Client: An arginine on a target helix meets all three CDR loops of my nanobody. The target is the Pathogenicity locus protein from Desulfovibrionaceae.

Target sequence: MSPCPATDGRALADLKSVGKATLADFRLLGVSSVAALAARDPRELYERLCRLKGVSVDICQYDLFCCAAAQARDPYLPPEQCDWFWWSRRRKATKPDKAED

Starting nanobody: EVQLVESGGGLVQPGGSLRLSCAASGFTFSDFDIIGWVRRAPGKGEELVAYILPGLDYTDYADSVKGRFTISADISKNTAYLQMNSLRVEDTAVYYCAKADYTEDGVSWHWGQGTLVTVSS

Consultant: That is the target's Arg27, numbering each chain sequentially rather than by an antibody scheme. All structures and outcomes here are model predictions, so experiments might show something different.

Client: The first step pairs Y58R with V107I. The binder's Tyr58 lies against target Lys20, Ala21 and Ala24, and its Val107 against target Leu29 and Gly30. What happens?

Consultant: The variant ranks far lower, and the starting nanobody remains the working design. No reliable binding position emerges. An arginine near target Lys20 may be unwelcome, but the two edits cannot be separated.

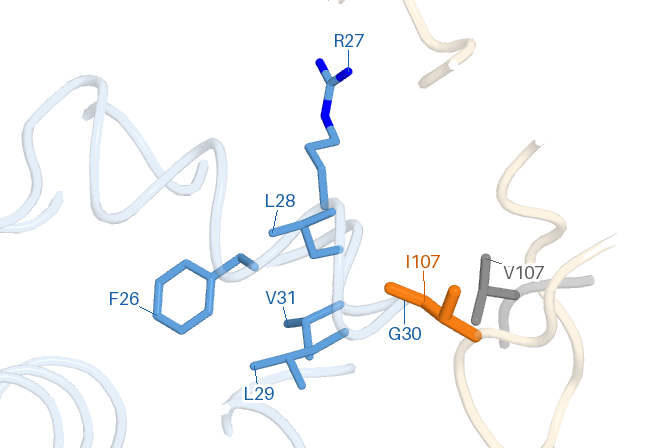
V107I, overlaid on the earlier pose near target Leu29 and Gly30, with the old side chain gray, the new one orange and target residues blue. Dashes in these pictures mark polar contacts in a single prediction; a bond that most other predictions lack is treated as absent in the text.

Client: What about Y51R with Y102F? Tyr51 touches target Leu28 and Lys53. Tyr102 touches target Arg27 and Gly30, and hydrogen-bonds to that arginine's backbone.

Consultant: The pair is far inferior by the score and is dropped. Its placement is uncertain. Putting positive charge near target Lys53 or removing Tyr102's hydroxyl could each hurt.

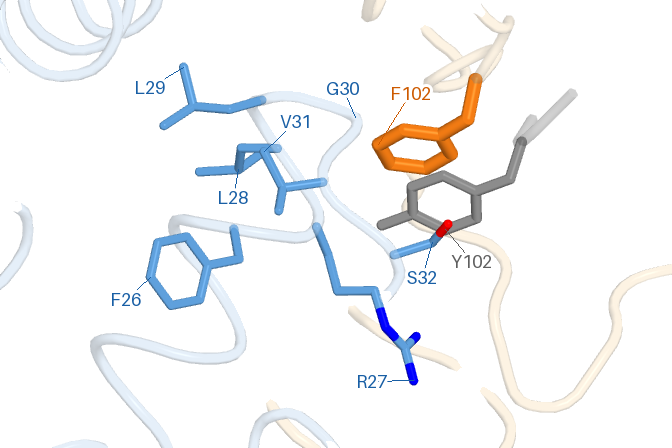
Y102F, overlaid on the earlier pose near target Arg27 and Gly30.

Client: And A100L, in CDR3, where the alanine has no lasting target contact?

Consultant: It ranks about level and is not kept. Leu100 reaches target Leu28, but the binder's Trp109 loses that same leucine, and its Val107 loses target Gly30. Gain and losses may cancel.

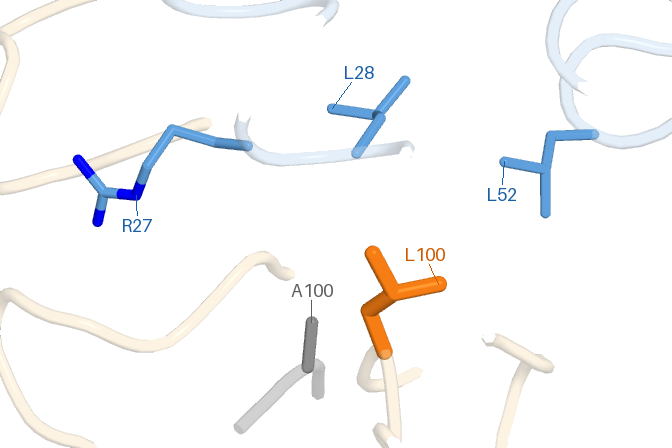
A100L with target Arg27, Leu28 and Leu52.

Client: How does Y51L fare alone, replacing the ring beside target Leu28 and Lys53?

Consultant: It is predicted to bind far more weakly, with no dependable pose, so Tyr51 stays. Hydrophobicity alone seems insufficient here; the ring, its hydroxyl or both probably matter.

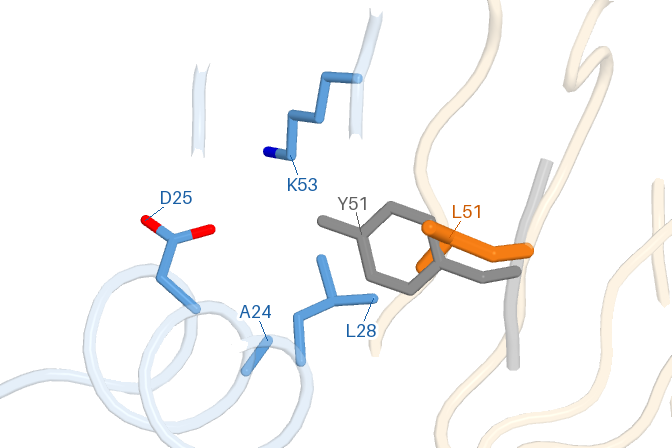
Y51L with target Ala24, Asp25, Leu28 and Lys53.

Client: E104D shortens a CDR3 glutamate that makes no regular contact. What follows?

Consultant: The ranking hardly moves, and Glu104 stays. Aspartate also remains off the target. The binder's Phe32 gains a backbone hydrogen bond to target Arg27, without evident benefit.

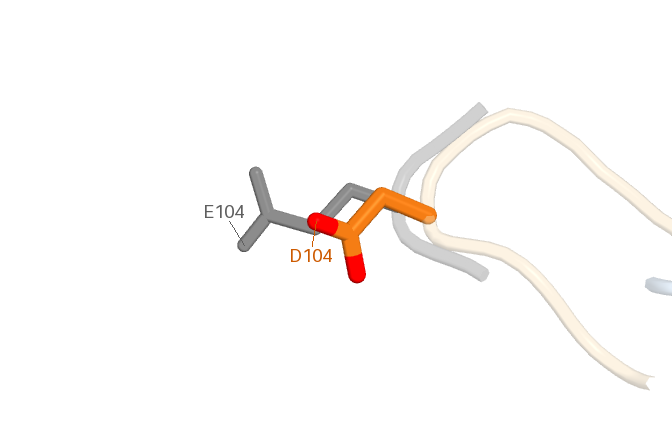
E104D, with no target residue near enough to draw.

Client: What about G55S, at a CDR2 glycine that also lacks a stable contact?

Consultant: It ranks higher and becomes the working design. Ser55 hydrogen-bonds to target Arg27, as does the backbone of the binder's Phe32. Arginine can donate several hydrogen bonds, so a small additional acceptor plausibly suits it.

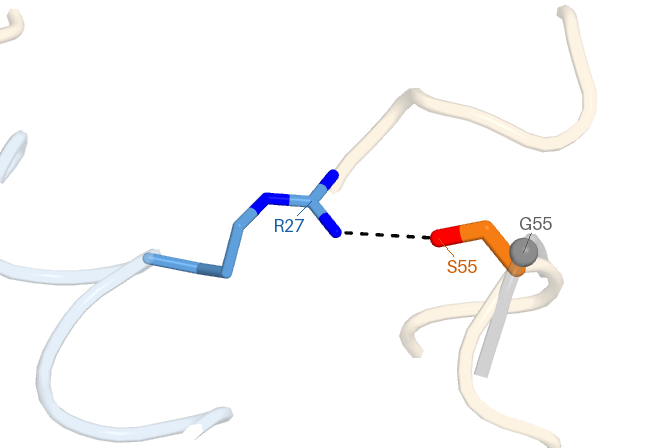
G55S beside target Arg27.

Client: Nearby, the binder's Leu53 rests on target Ala24 and Arg27. What does L53F do?

Consultant: It ranks far lower and is discarded. The nanobody cannot be placed reliably, perhaps because a rigid ring is too bulky this close to the helix.

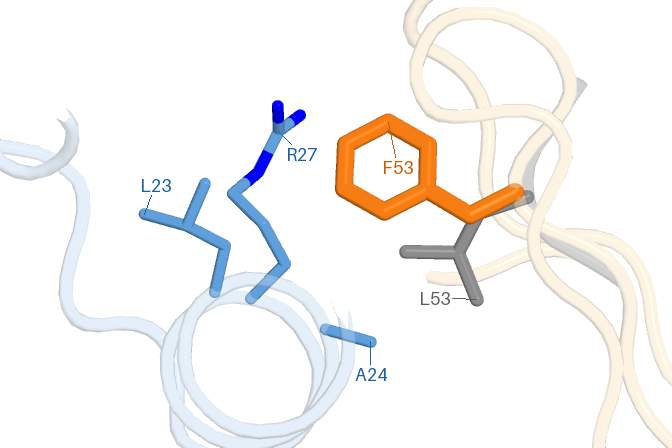
L53F with target Leu23, Ala24 and Arg27.

Client: Next comes Y51V with Y102W. Tyr51 now hydrogen-bonds to target Lys53 besides touching it and Leu28, while Tyr102 meets target Gly30 and the Arg27 backbone.

Consultant: Predicted binding is far weaker, so both tyrosines stay. There is no trustworthy pose to inspect. Given Y51L, losing Tyr51 could be enough, which leaves the tryptophan's effect unknown.

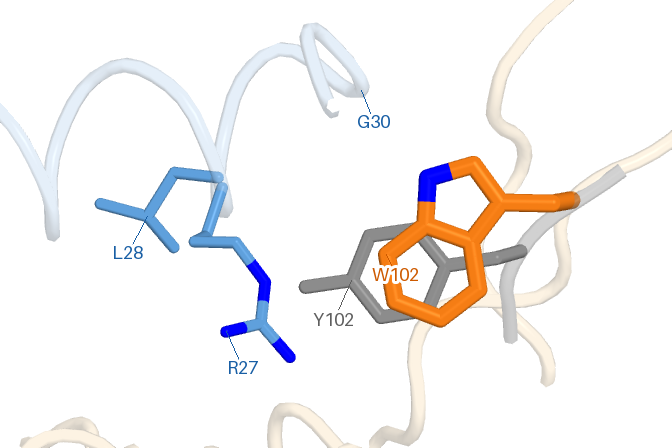
Y102W with target Arg27, Leu28 and Gly30.

Client: And D105Y? That CDR3 aspartate has no consistent partner on the target.

Consultant: It is roughly equal by the score and is not adopted. The tyrosine finds no partner either, and the binder's Val107 loses target Leu29. This side chain probably faces solvent.

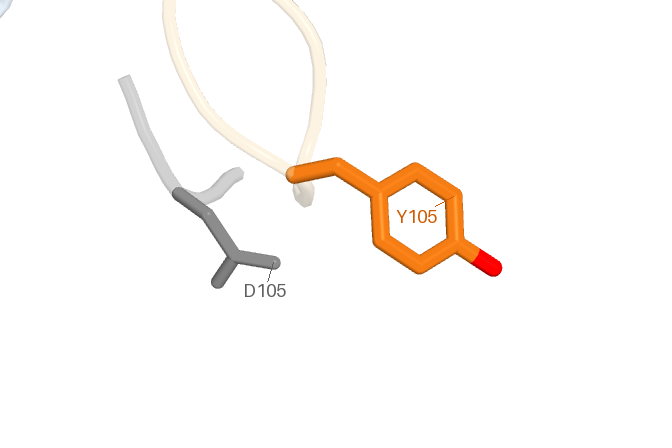
D105Y, with no target residue within drawing range.

Client: Trp109 leans on target Leu28 and Leu52. How does W109E compare?

Consultant: It ranks lower, so the tryptophan stays. Glu109 holds no contact, Tyr51 loses its hydrogen bond to target Lys53, and Val107 leaves target Leu29. The binder's Asp60 gains a salt bridge to that lysine, apparently too little to offset the lost hydrophobic packing.

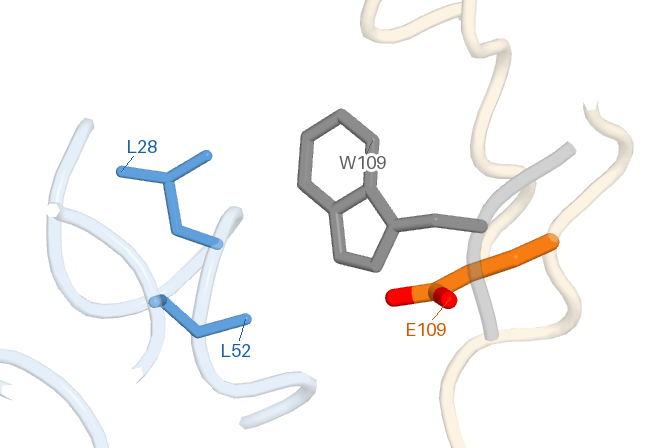
W109E with target Leu28 and Leu52.

Client: What about L53D, again replacing the leucine against target Ala24 and Arg27?

Consultant: It is predicted to bind more tightly and joins G55S in the working design. Asp53 lies against target Arg27 and forms a salt bridge with it, the likely source of the gain. Elsewhere in the binder, Leu56 reaches that arginine, Asp60 pairs with target Lys53, and Tyr51 trades the lysine for target Ala24.

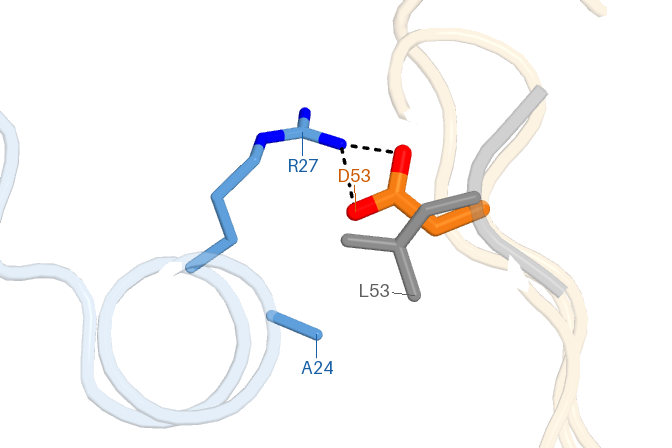
L53D with target Ala24 and Arg27.

Client: Ser55 hydrogen-bonds to target Arg27. What happens with S55E?

Consultant: The ranking is essentially unchanged, and serine stays. Glu55 touches the arginine without a salt bridge, while Tyr51 loses target Ala24. With Asp53 already pairing with the arginine, a second acid may add little.

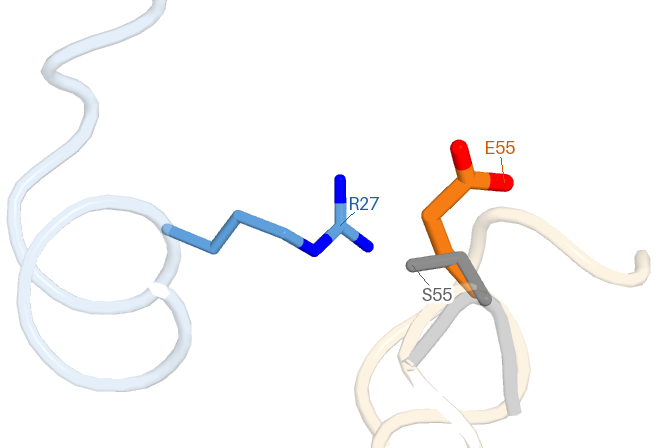
S55E beside target Arg27.

Client: And V107W, where the valine touches target Leu29 and Gly30?

Consultant: That step is inferior by the score and is set aside. Trp107 contacts target Arg27, Leu28 and Gly30 but gives up Leu29. The large ring may not fit where valine sits.

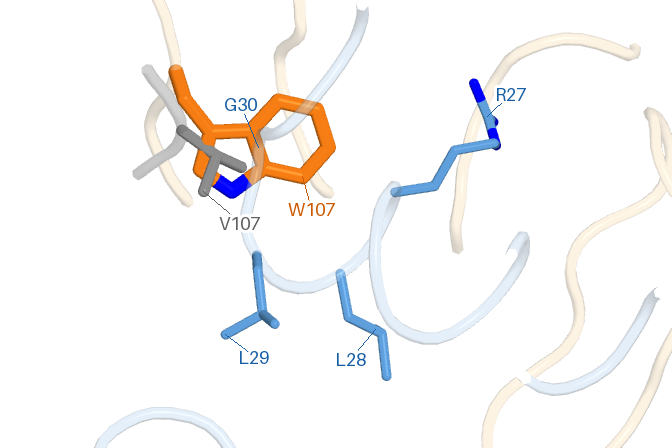
V107W with target Arg27, Leu28, Leu29 and Gly30.

Client: Now S55D with L56T. Ser55 bonds to target Arg27. Leu56 covers target Leu23, Ala24 and Arg27, and its backbone hydrogen-bonds to target Lys20.

Consultant: This ranks far lower, and neither edit is kept. No clear binding mode emerges. Threonine may cover the helix poorly, or Asp55 may repel the binder's Asp53, but this step cannot tell which.

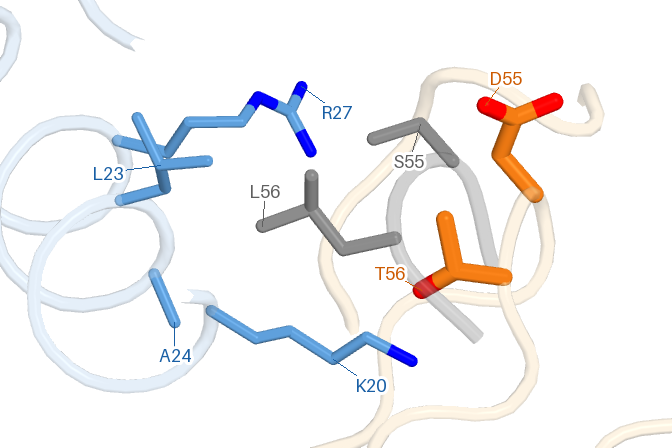
L56T and S55D, overlaid on the earlier pose near target Lys20, Leu23, Ala24 and Arg27.

Client: D53E lengthens the acid that touches and pairs with target Arg27. What is the outcome?

Consultant: It is predicted to bind more weakly, so Asp53 stays. Glu53 keeps the salt bridge but rests on target Ala24 instead of the arginine, and Tyr51 loses that alanine. Since the charge is the same, length probably matters.

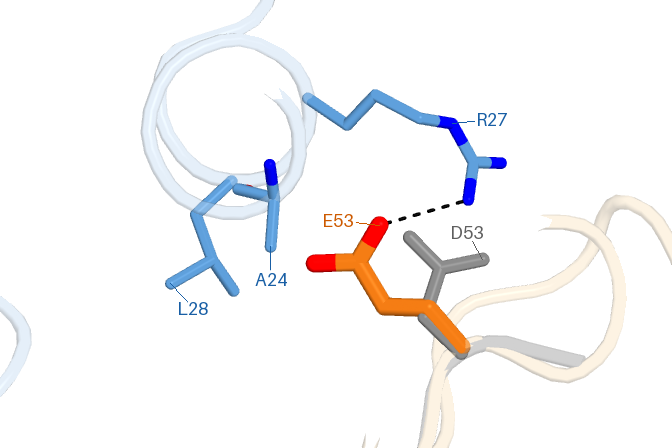
D53E with target Ala24, Arg27 and Leu28.

Client: What about A100L together with V107P? Ala100 has no settled contact, and Val107 meets target Leu29 and Gly30.

Consultant: The pair is superior by the score, and both edits enter the working design. Leu100 touches target Leu28, while Pro107 nestles against target Leu28, Leu29, Arg48 and Leu52. Trp109 swaps packing on target Leu52 for a hydrogen bond to its backbone, and Tyr51 loses target Ala24. Proline may shape CDR3 to fit these leucines. A100L alone is neutral in an earlier background, but V107P is never tried alone, so the credit goes to the pair.

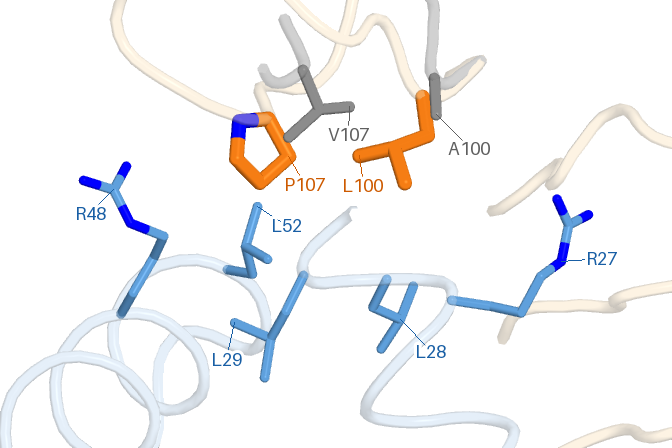
V107P and A100L, with the old binder overlaid on the new pose near target Leu28, Leu29, Arg48 and Leu52.

Client: And F32D, in CDR1? Phe32 hydrogen-bonds to target Arg27 through its own backbone.

Consultant: It ranks about the same, so Phe32 stays. Asp32 makes the same backbone bond, which probably depends little on the side chain.

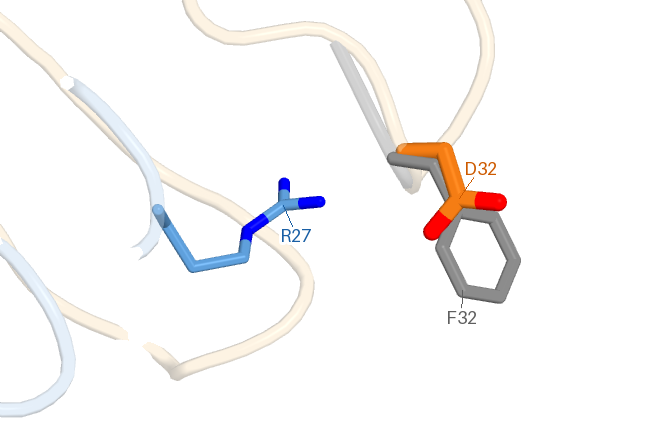
F32D beside target Arg27.

Client: Which design is best overall?

Consultant: The one carrying L53D, G55S, A100L and V107P. It ranks far higher than the start, and its interface is predicted with confidence.

Final nanobody: EVQLVESGGGLVQPGGSLRLSCAASGFTFSDFDIIGWVRRAPGKGEELVAYIDPSLDYTDYADSVKGRFTISADISKNTAYLQMNSLRVEDTAVYYCAKLDYTEDGPSWHWGQGTLVTVSS

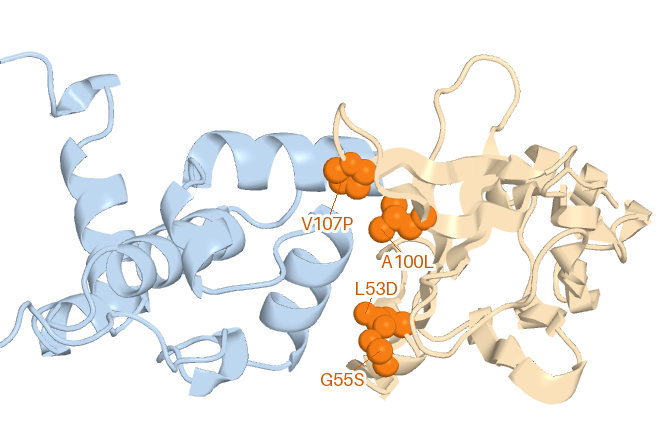
The final complex, with the target pale blue, the binder pale orange and side chains that differ from the start as orange spheres.

Client: What does this target want from a binder?

Consultant: The predictions favor compact polar partners around target Arg27: aspartate at binder position 53 and serine at 55, supported by hydrogen bonds from Tyr102 and the Phe32 backbone. Over the target patch of Leu28, Leu29 and Leu52, they favor nonpolar and aromatic cover from the binder's Tyr51, Trp109 and the Leu100 and Pro107 pair.

The binder's Leu56 and Tyr58 cover the target helix from Lys20 to Ala24 and look worth keeping, though each is changed only alongside another edit. Its Ile34 touches target Leu28, and its Leu48 and Asp60 hold target Lys53, but these positions are untested.

The predictions argue against replacing Tyr51, placing phenylalanine or the longer acid at 53, tryptophan at 107, or glutamate at 109. The edits tried at binder positions 32, 104 and 105 make little predicted difference.